The target is a bacterial hemerythrin-like domain-containing protein, with this sequence: MSSRLPDITTQYEWRDCYSVGNAIIDQQHKKMLLLCAESEKCLESAGPESCEKFHDLLNEMAVCAREHFAKEEELLLARHYPMLAEHAEEHERFQTALVDFLFSAVHGELDKTGVFRFLSEWWIHHILVSDLDCKPYLIESSALTEYSSTSDCT

The starting design is a 69-residue minibinder: SSEEEERELGMMLRIVIRGLKIIPDPRFQRILLRRAAKNPKMKEVLKKWYEENPDLDPEVRKILEEVLQ

Modelled complex:
Amino acid sequence: MSSRLPDITTQYEWRDCYSVGNAIIDQQHKKMLLLCAESEKCLESAGPESCEKFHDLLNEMAVCAREHFAKEEELLLARHYPMLAEHAEEHERFQTALVDFLFSAVHGELDKTGVFRFLSEWWIHHILVSDLDCKPYLIESSALTEYSSTSDCT
Amino acid sequence: SSEEEERELGMMLRIVIRGLKIIPDPRFQRILLRRAAKNPKMKEVLKKWYEENPDLDPEVRKILEEVLQ
């Protein structure tokens, strides 16, 4: 168990050790972490404006995530990543879940905390674990000359 | 209430229209329209929308035809 939980906003701040060595993918990952941080701020209040903002952030995440998944899959396809189908299925399952949240929110019974926990855990896992398997196929040539041994994020 | 249902249907339609407009990606569009069509009243709304808008993007019309069967 962590001895101290980080501040809400600092949990999603970009760290250099999150990099997969591809500037476009890294920028998209930064955007997704920012959306997670913004959605967490909506958990502190329960008014109609807070719910509407949370829903707007889910909409933005759905769009940005599709753009990111499309770019990532394009690169992996071009580089002949052998597990591309399985990776794309992970993307599709997340996108399906996110769309389900959008429609469920229409009925006014939104578990914002549960949705936020799912989103944040998914993105952290995607950036730090799933893309680790893909990294040799995502890393761009200019990043290879700057690559040293692994660096851990602490 | 009937008024609450109409408001909810309107909100769902806005999700669909916004999503279709922003990203012309058939995989995303299929996910979006399949989810919307799970609601029977929304499926009726989508069917009317399809009939009233013959100039929709051919890929979107193809997906609607699949979903509305």

The site lies on the target's helices. At one end is a hydrophobic patch of Val99, Leu102, Phe103 and Val106, bordered by Asp100 and His107. At the other, Val63 and Arg66 sit near the acidic Glu73 and Glu92. The binder covers this surface with its first two helices and the loop between them.

All structures and outcomes here are model predictions, not experimental results. Each candidate carries one or two swaps and is compared with the parent, the best design so far.

## Candidate 1: positions 8 and 23

Swapping glutamate 8 to arginine and isoleucine 23 to leucine is predicted to diminish binding sharply. In the parent, Glu8 rests against the target's Val106 and hydrogen bonds to His107, while the loop's Ile23 touches Val63 and Arg66. The candidate has no reliable docked structure. Either the charge reversal or the reshaped loop side chain could be responsible.

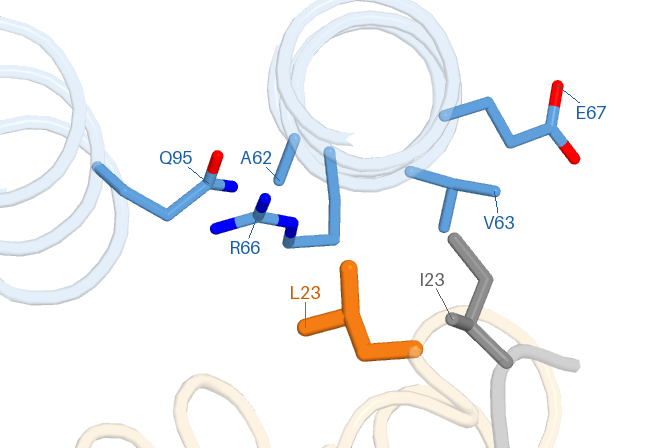
Isoleucine 23 to leucine, overlaid on the parent's pose near Val63 and Arg66, with the old side chain gray, the new one orange and target residues blue. The close-ups each come from a single predicted structure, whose polar contacts are dashed; the text goes by what most predictions agree on, which may be fewer bonds.

## Candidate 2: position 27

With arginine 27 changed to isoleucine, predicted affinity decreases steeply. Arg27, on the second helix, forms salt bridges with the target's Glu73 and Glu92, although it also sits near the like-charged Arg66. Isoleucine cannot pair with those acids, and the binder no longer docks convincingly. The salt bridges seem to outweigh any repulsion.

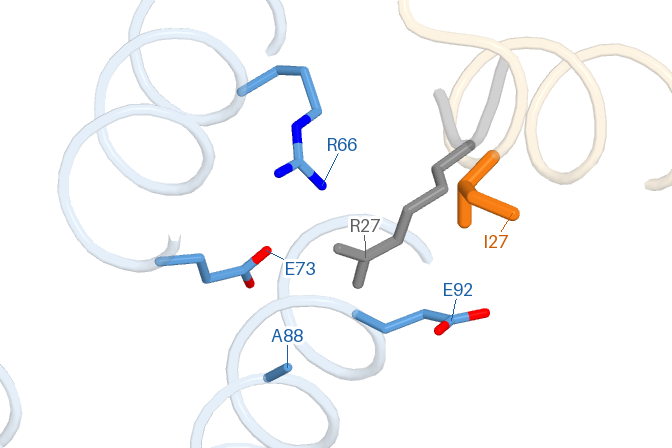
Arginine 27 to isoleucine, overlaid on the parent's pose beside the target's Arg66, Glu73 and Glu92.

## Candidate 3: position 27

Arginine 27 to valine is predicted to be harmful, though less so than isoleucine. The placement is again uncertain, so contacts cannot explain the difference. Both side chains are short, branched and nonpolar, probably a poor match for this acidic corner of the target.

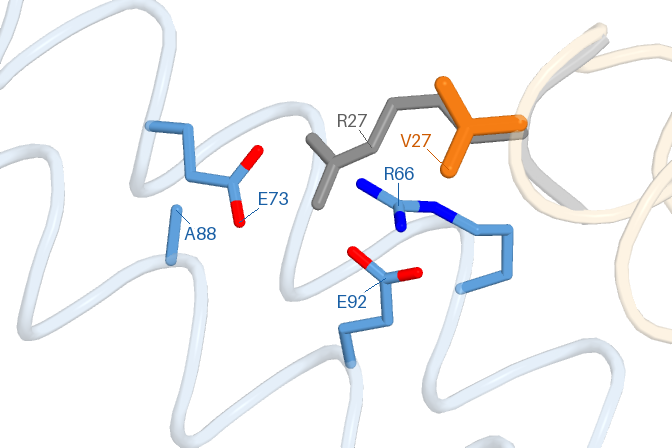
Arginine 27 to valine, overlaid on the parent's pose near the target's Glu73 and Glu92.

## Candidate 4: position 28

When phenylalanine 28 becomes methionine, predicted binding is greatly reduced. The parent's ring, on the second helix, lies against the target's Arg66 and Gln95. Methionine keeps the hydrophobic character but yields no dependable pose, which suggests that the flat, rigid shape matters.

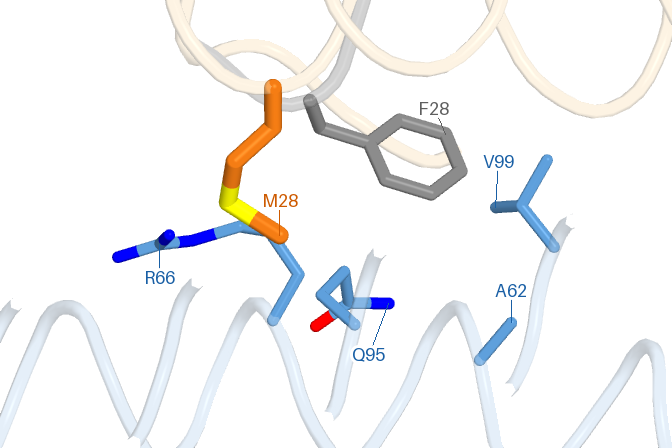
Phenylalanine 28 to methionine, overlaid on the parent's pose by the target's Arg66, Gln95 and Val99.

## Candidate 5: position 50

Tyrosine 50 to lysine is predicted to boost binding. This position is on the third helix, and neither side chain makes lasting contact with the target. The contacts offer no explanation, though an effect on the binder's own fold or charge is possible. This candidate becomes the parent.

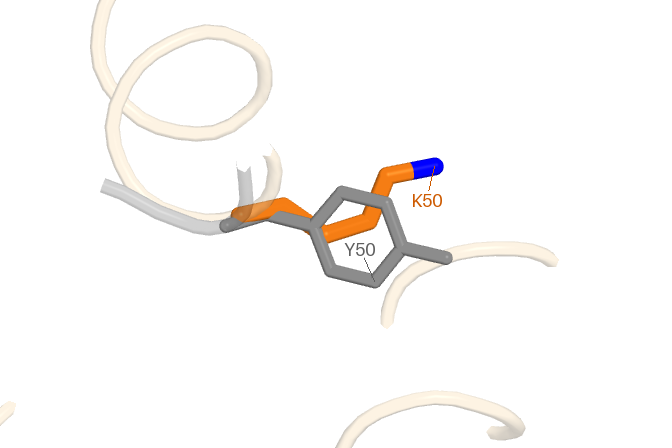
Tyrosine 50 to lysine, with no target residue near enough to draw.

## Candidate 6: positions 11 and 32

Predicted affinity decreases substantially with methionine 11 to isoleucine plus leucine 32 to methionine. Position 11, on the first helix, still touches the target's Val106, and position 32, on the second, still touches Phe103. With the same partners before and after, the cause is unclear, and neither swap can be singled out.

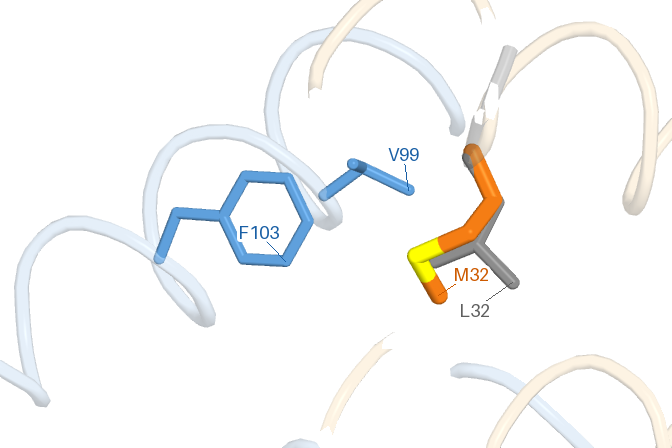
Leucine 32 to methionine, next to the target's Val99 and Phe103.

## Candidate 7: positions 22 and 35

Isoleucine 22 to phenylalanine, together with arginine 35 to aspartate, is predicted to be very harmful. In the parent, the loop's Ile22 contacts the target's Val63, while Arg35 on the second helix lies over Val99 and Phe103 and forms a salt bridge with Asp100. The candidate finds no trustworthy pose. Aspartate facing aspartate is a plausible source of repulsion, but the bulkier loop residue may also contribute.

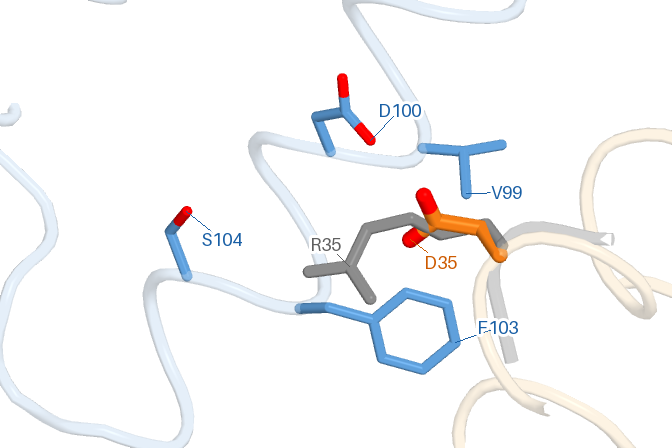
Arginine 35 to aspartate, near the target's Val99, Asp100 and Phe103.

## Candidate 8: position 22

Predicted binding is improved by changing isoleucine 22 to arginine. The new residue keeps the contact with the target's Val63 and adds a salt bridge to Glu60. Arginine's long hydrocarbon stem and charged tip seem well suited to a nonpolar spot bordered by acid. Arg22 joins Lys50 in the new parent.

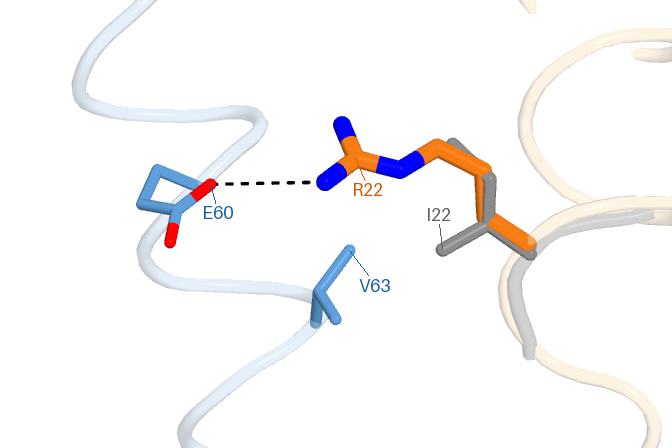
Isoleucine 22 to arginine, with the target's Glu60 and Val63.

## Candidate 9: position 31

Isoleucine 31 to leucine is predicted to be harmless. Either side chain, reaching from the second helix, sits against the target's Gln95, Thr96 and Val99. Nearby contacts shuffle: the binder's Arg35 gains a hydrogen bond to Ser104, for instance, while its Phe28 leaves Val99. A similarly sized aliphatic residue apparently serves as well, and the parent keeps isoleucine.

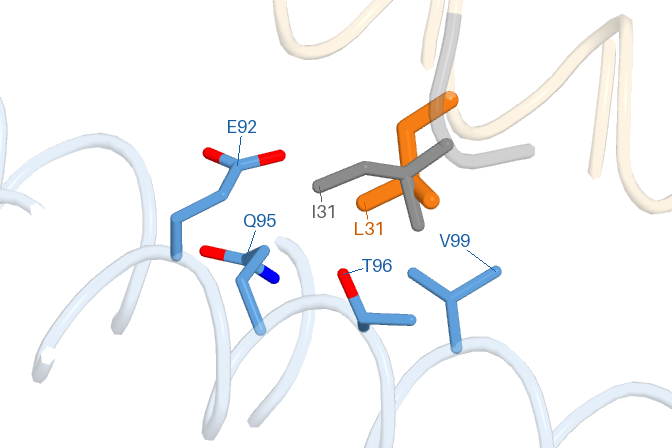
Isoleucine 31 to leucine, against the target's Gln95, Thr96 and Val99.

## Candidate 10: position 35

After swapping arginine 35 to serine, predicted binding is essentially unchanged. Serine gives up the Val99 contact, but still touches the target's Phe103 and replaces the salt bridge to Asp100 with a hydrogen bond. Meanwhile, the binder's Lys38 forms its own salt bridge with Asp100, which may compensate. The swap is not carried forward.

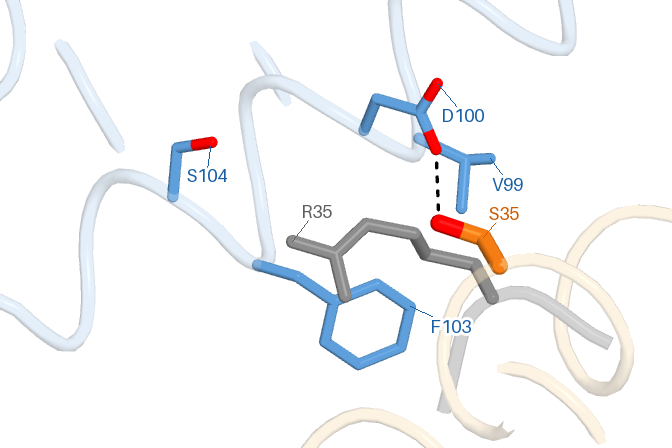
Arginine 35 to serine, beside the target's Asp100 and Phe103.

## Candidate 11: position 28

Phenylalanine 28 to tryptophan is predicted to diminish binding. The larger ring retains the target's Arg66, Gln95 and Val99 and also reaches Ala62. On the first helix, however, Glu8 stops packing against the target's His107 and Val16 leaves Phe103. The extra bulk may shift the binder. Taken with the methionine result, this points to a preference for phenylalanine's particular size and shape.

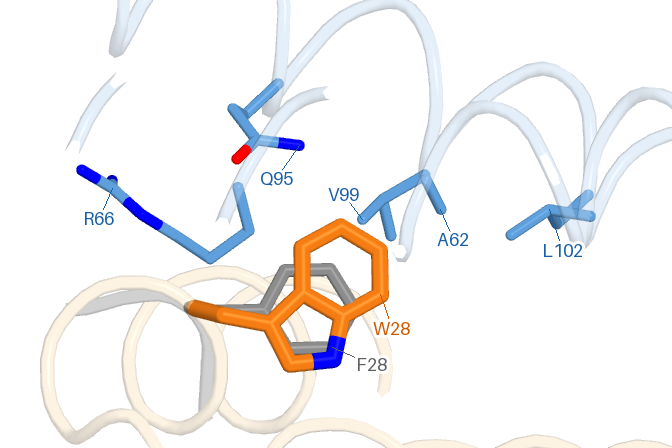
Phenylalanine 28 to tryptophan, among the target's Ala62, Arg66, Gln95 and Val99.

## Candidate 12: position 11

Methionine 11 to glutamine leaves predicted affinity about where it was. Glutamine leans on the target's Val106 as methionine does, while the binder's Ile31 gains Glu92 and its Glu8 loses packing with His107. Position 11 appears to accept a polar side chain of similar length. The parent retains methionine.

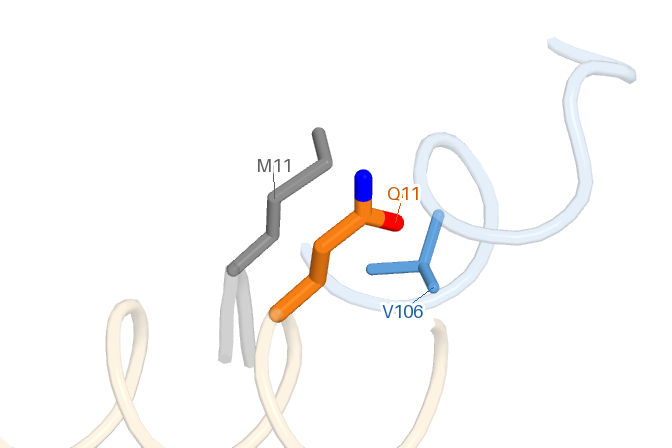
Methionine 11 to glutamine, next to the target's Val106.

## Candidate 13: positions 14 and 29

Predicted affinity increases with arginine 14 to glutamate and glutamine 29 to serine. These positions, on the first and second helices, have no persistent target contact before or after, yet the loop region settles differently. The backbones of Gly19 and Lys21 now hydrogen bond to the target's Arg66, and Arg22 trades its Val63 contact for a salt bridge with Glu67. The first helix loses some packing on His107 and Phe103.

The new polar contacts may account for the gain, though neither swap can be credited alone. Both pass into the new parent.

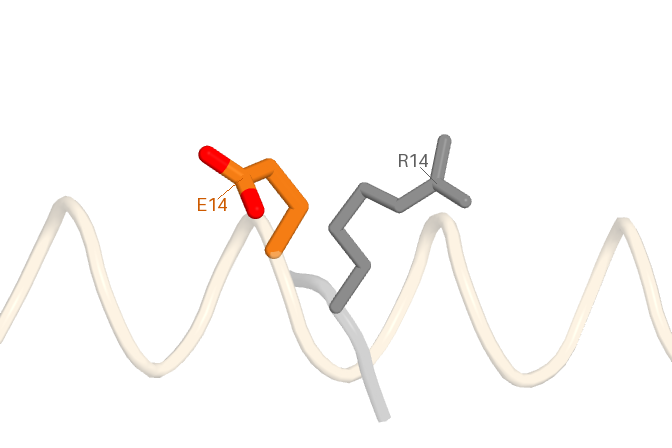
Arginine 14 to glutamate, with no target residue close enough to show.

## Candidate 14: position 31

Changing isoleucine 31 to tryptophan is predicted to diminish binding drastically. Isoleucine fits against the target's Gln95, Thr96 and Val99, whereas the tryptophan candidate cannot be placed with confidence. Since leucine is tolerated, the likely problem is too much bulk for the space.

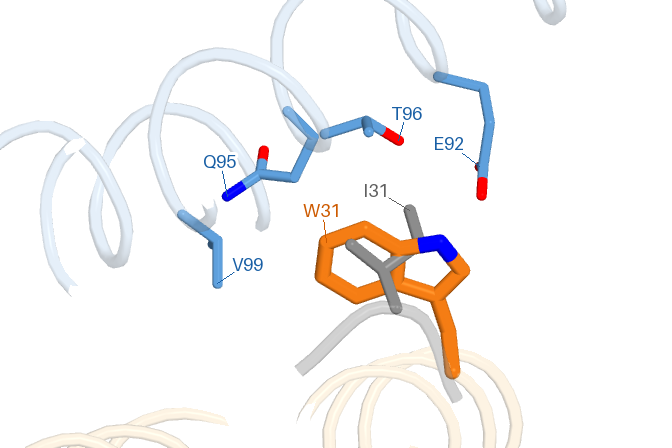
Isoleucine 31 to tryptophan, near the target's Gln95, Thr96 and Val99.

## Candidate 15: positions 25 and 35

Combining aspartate 25 to glutamate with arginine 35 to threonine leaves predicted binding much reduced. The loop's Asp25 packs against the target's Arg66, but the longer glutamate only grazes it. Thr35 touches Val99, Asp100 and Phe103 without a salt bridge. The backbone hydrogen bonds from Gly19 and Lys21 to Arg66 also disappear. Serine's earlier tolerance at 35 casts suspicion on the loop swap, but threonine is not tested alone.

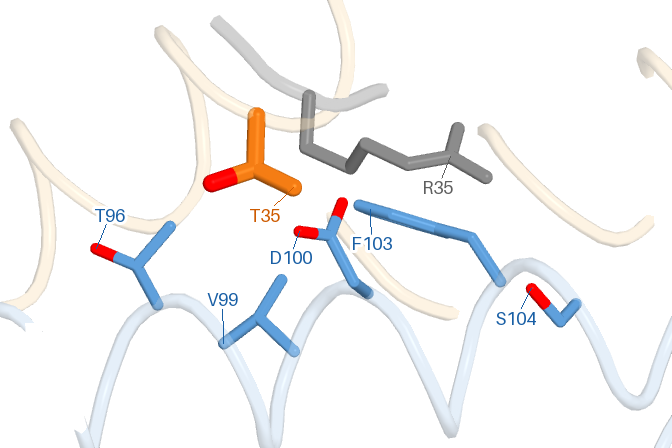
Arginine 35 to threonine, by the target's Val99, Asp100 and Phe103.

## Candidate 16: positions 8 and 19

The pairing of glutamate 8 to valine and glycine 19 to alanine is predicted to be severely harmful. Val8 still touches the target's Val106 but cannot hydrogen bond to His107. Ala19, at the end of the first helix, loses glycine's backbone bond to Arg66, and Lys21 loses its bond too. Glycine may permit a backbone geometry that alanine resists, although either swap could drive the loss.

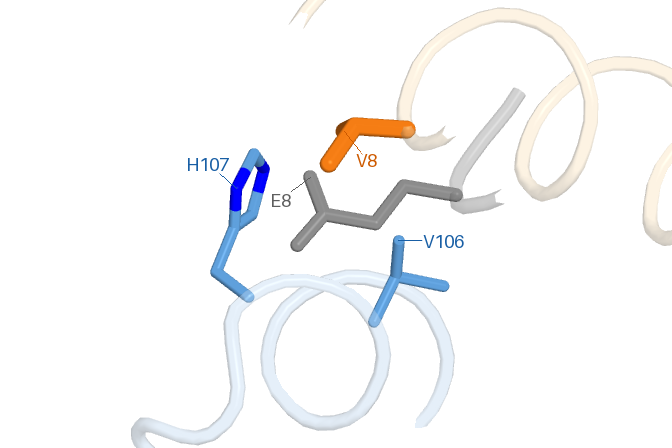
Glutamate 8 to valine, beside the target's Val106 and His107.

## Candidate 17: position 18

Arginine 18 to histidine is predicted to be harmless. From the first helix, histidine keeps arginine's contact with the target's Asn59 and adds Val63, while the binder's Glu8 regains packing on His107. The extra contacts bring no clear benefit, and arginine's charge seems dispensable here. The parent stays the same.

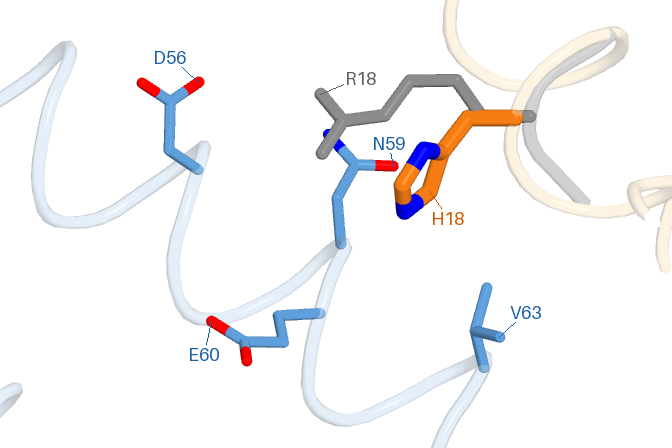
Arginine 18 to histidine, near the target's Asn59 and Val63.

## Candidate 18: position 27

With arginine 27 swapped to asparagine, predicted affinity decreases markedly. In this parent, Arg27 forms a salt bridge with the target's Glu73, packs against Glu92 and hydrogen bonds to Gln95. Asparagine holds none of these, and the binder's backbone bonds to Arg66 vanish too, despite a new salt bridge from Asp25 to that residue. Polarity alone seems insufficient: like isoleucine and valine, asparagine lacks arginine's reach and charge.

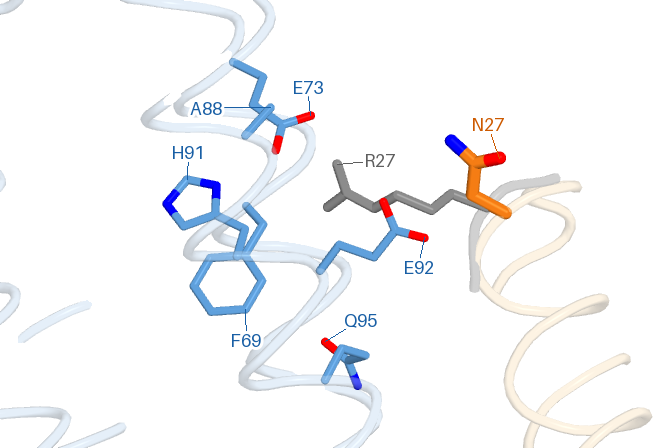
Arginine 27 to asparagine, with the target's Glu73, Glu92 and Gln95.

## Candidate 19: position 36

Alanine 36 to leucine is predicted to be strongly harmful. The alanine's methyl group, on the second helix, lies against the target's Phe103. With leucine, no credible complex emerges, probably because the two surfaces meet too closely to admit a larger side chain.

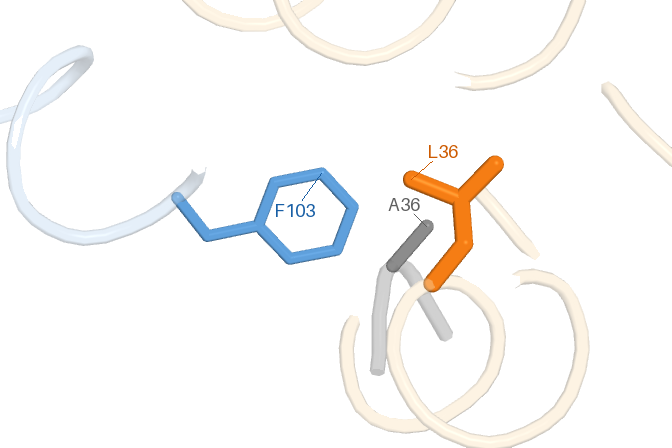
Alanine 36 to leucine, facing the target's Phe103.

## What this target wants

The best design is candidate 13, which carries Glu14, Arg22, Ser29 and Lys50. Its interface is confidently modelled, and its predicted binding is far better than the starting design's.

Its sequence is: SSEEEERELGMMLEIVIRGLKRIPDPRFSRILLRRAAKNPKMKEVLKKWKEENPDLDPEVRKILEEVLQ

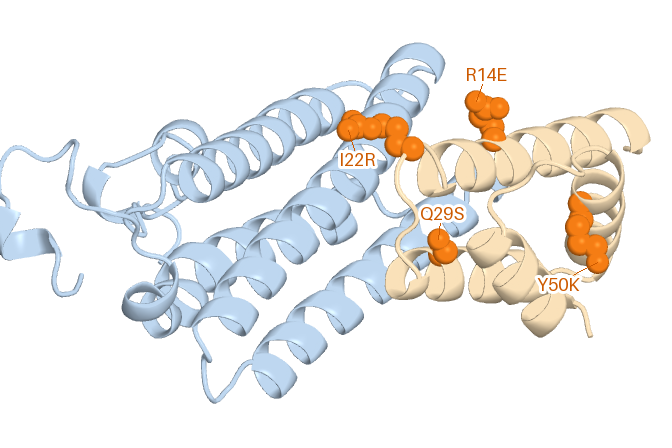
The final complex, with the target pale blue, the binder pale orange and side chains that differ from the start as orange spheres.

The predictions favor a closely fitted hydrophobic face. The binder's Met12, Ile15, Leu32 and Ala36 gather around the target's Phe103, while Phe28 and Ile31 cover Gln95 and Val99. The preferred choices are phenylalanine at 28, a medium aliphatic residue at 31 and a small one at 36. Enlarging any of these lowers predicted affinity, as does methionine at 28.

At the polar end, the predictions favor long, positive side chains facing the target's acids: Arg27 toward Glu73 and Glu92, and Arg22 toward Glu60 or Glu67. Shorter, uncharged residues at 27 are best avoided. It also looks prudent to preserve Gly19 and Asp25 around the target's Arg66, and Glu8 at His107, though these are only changed in paired swaps.

There is some freedom at positions 11, 18 and 35, where glutamine, histidine and serine respectively leave predicted binding about the same, but an acid facing the target's Asp100 looks risky. Positions off the interface deserve attention too, since the swap at 50 and the pair at 14 and 29 improve predicted binding without steadily touching the target.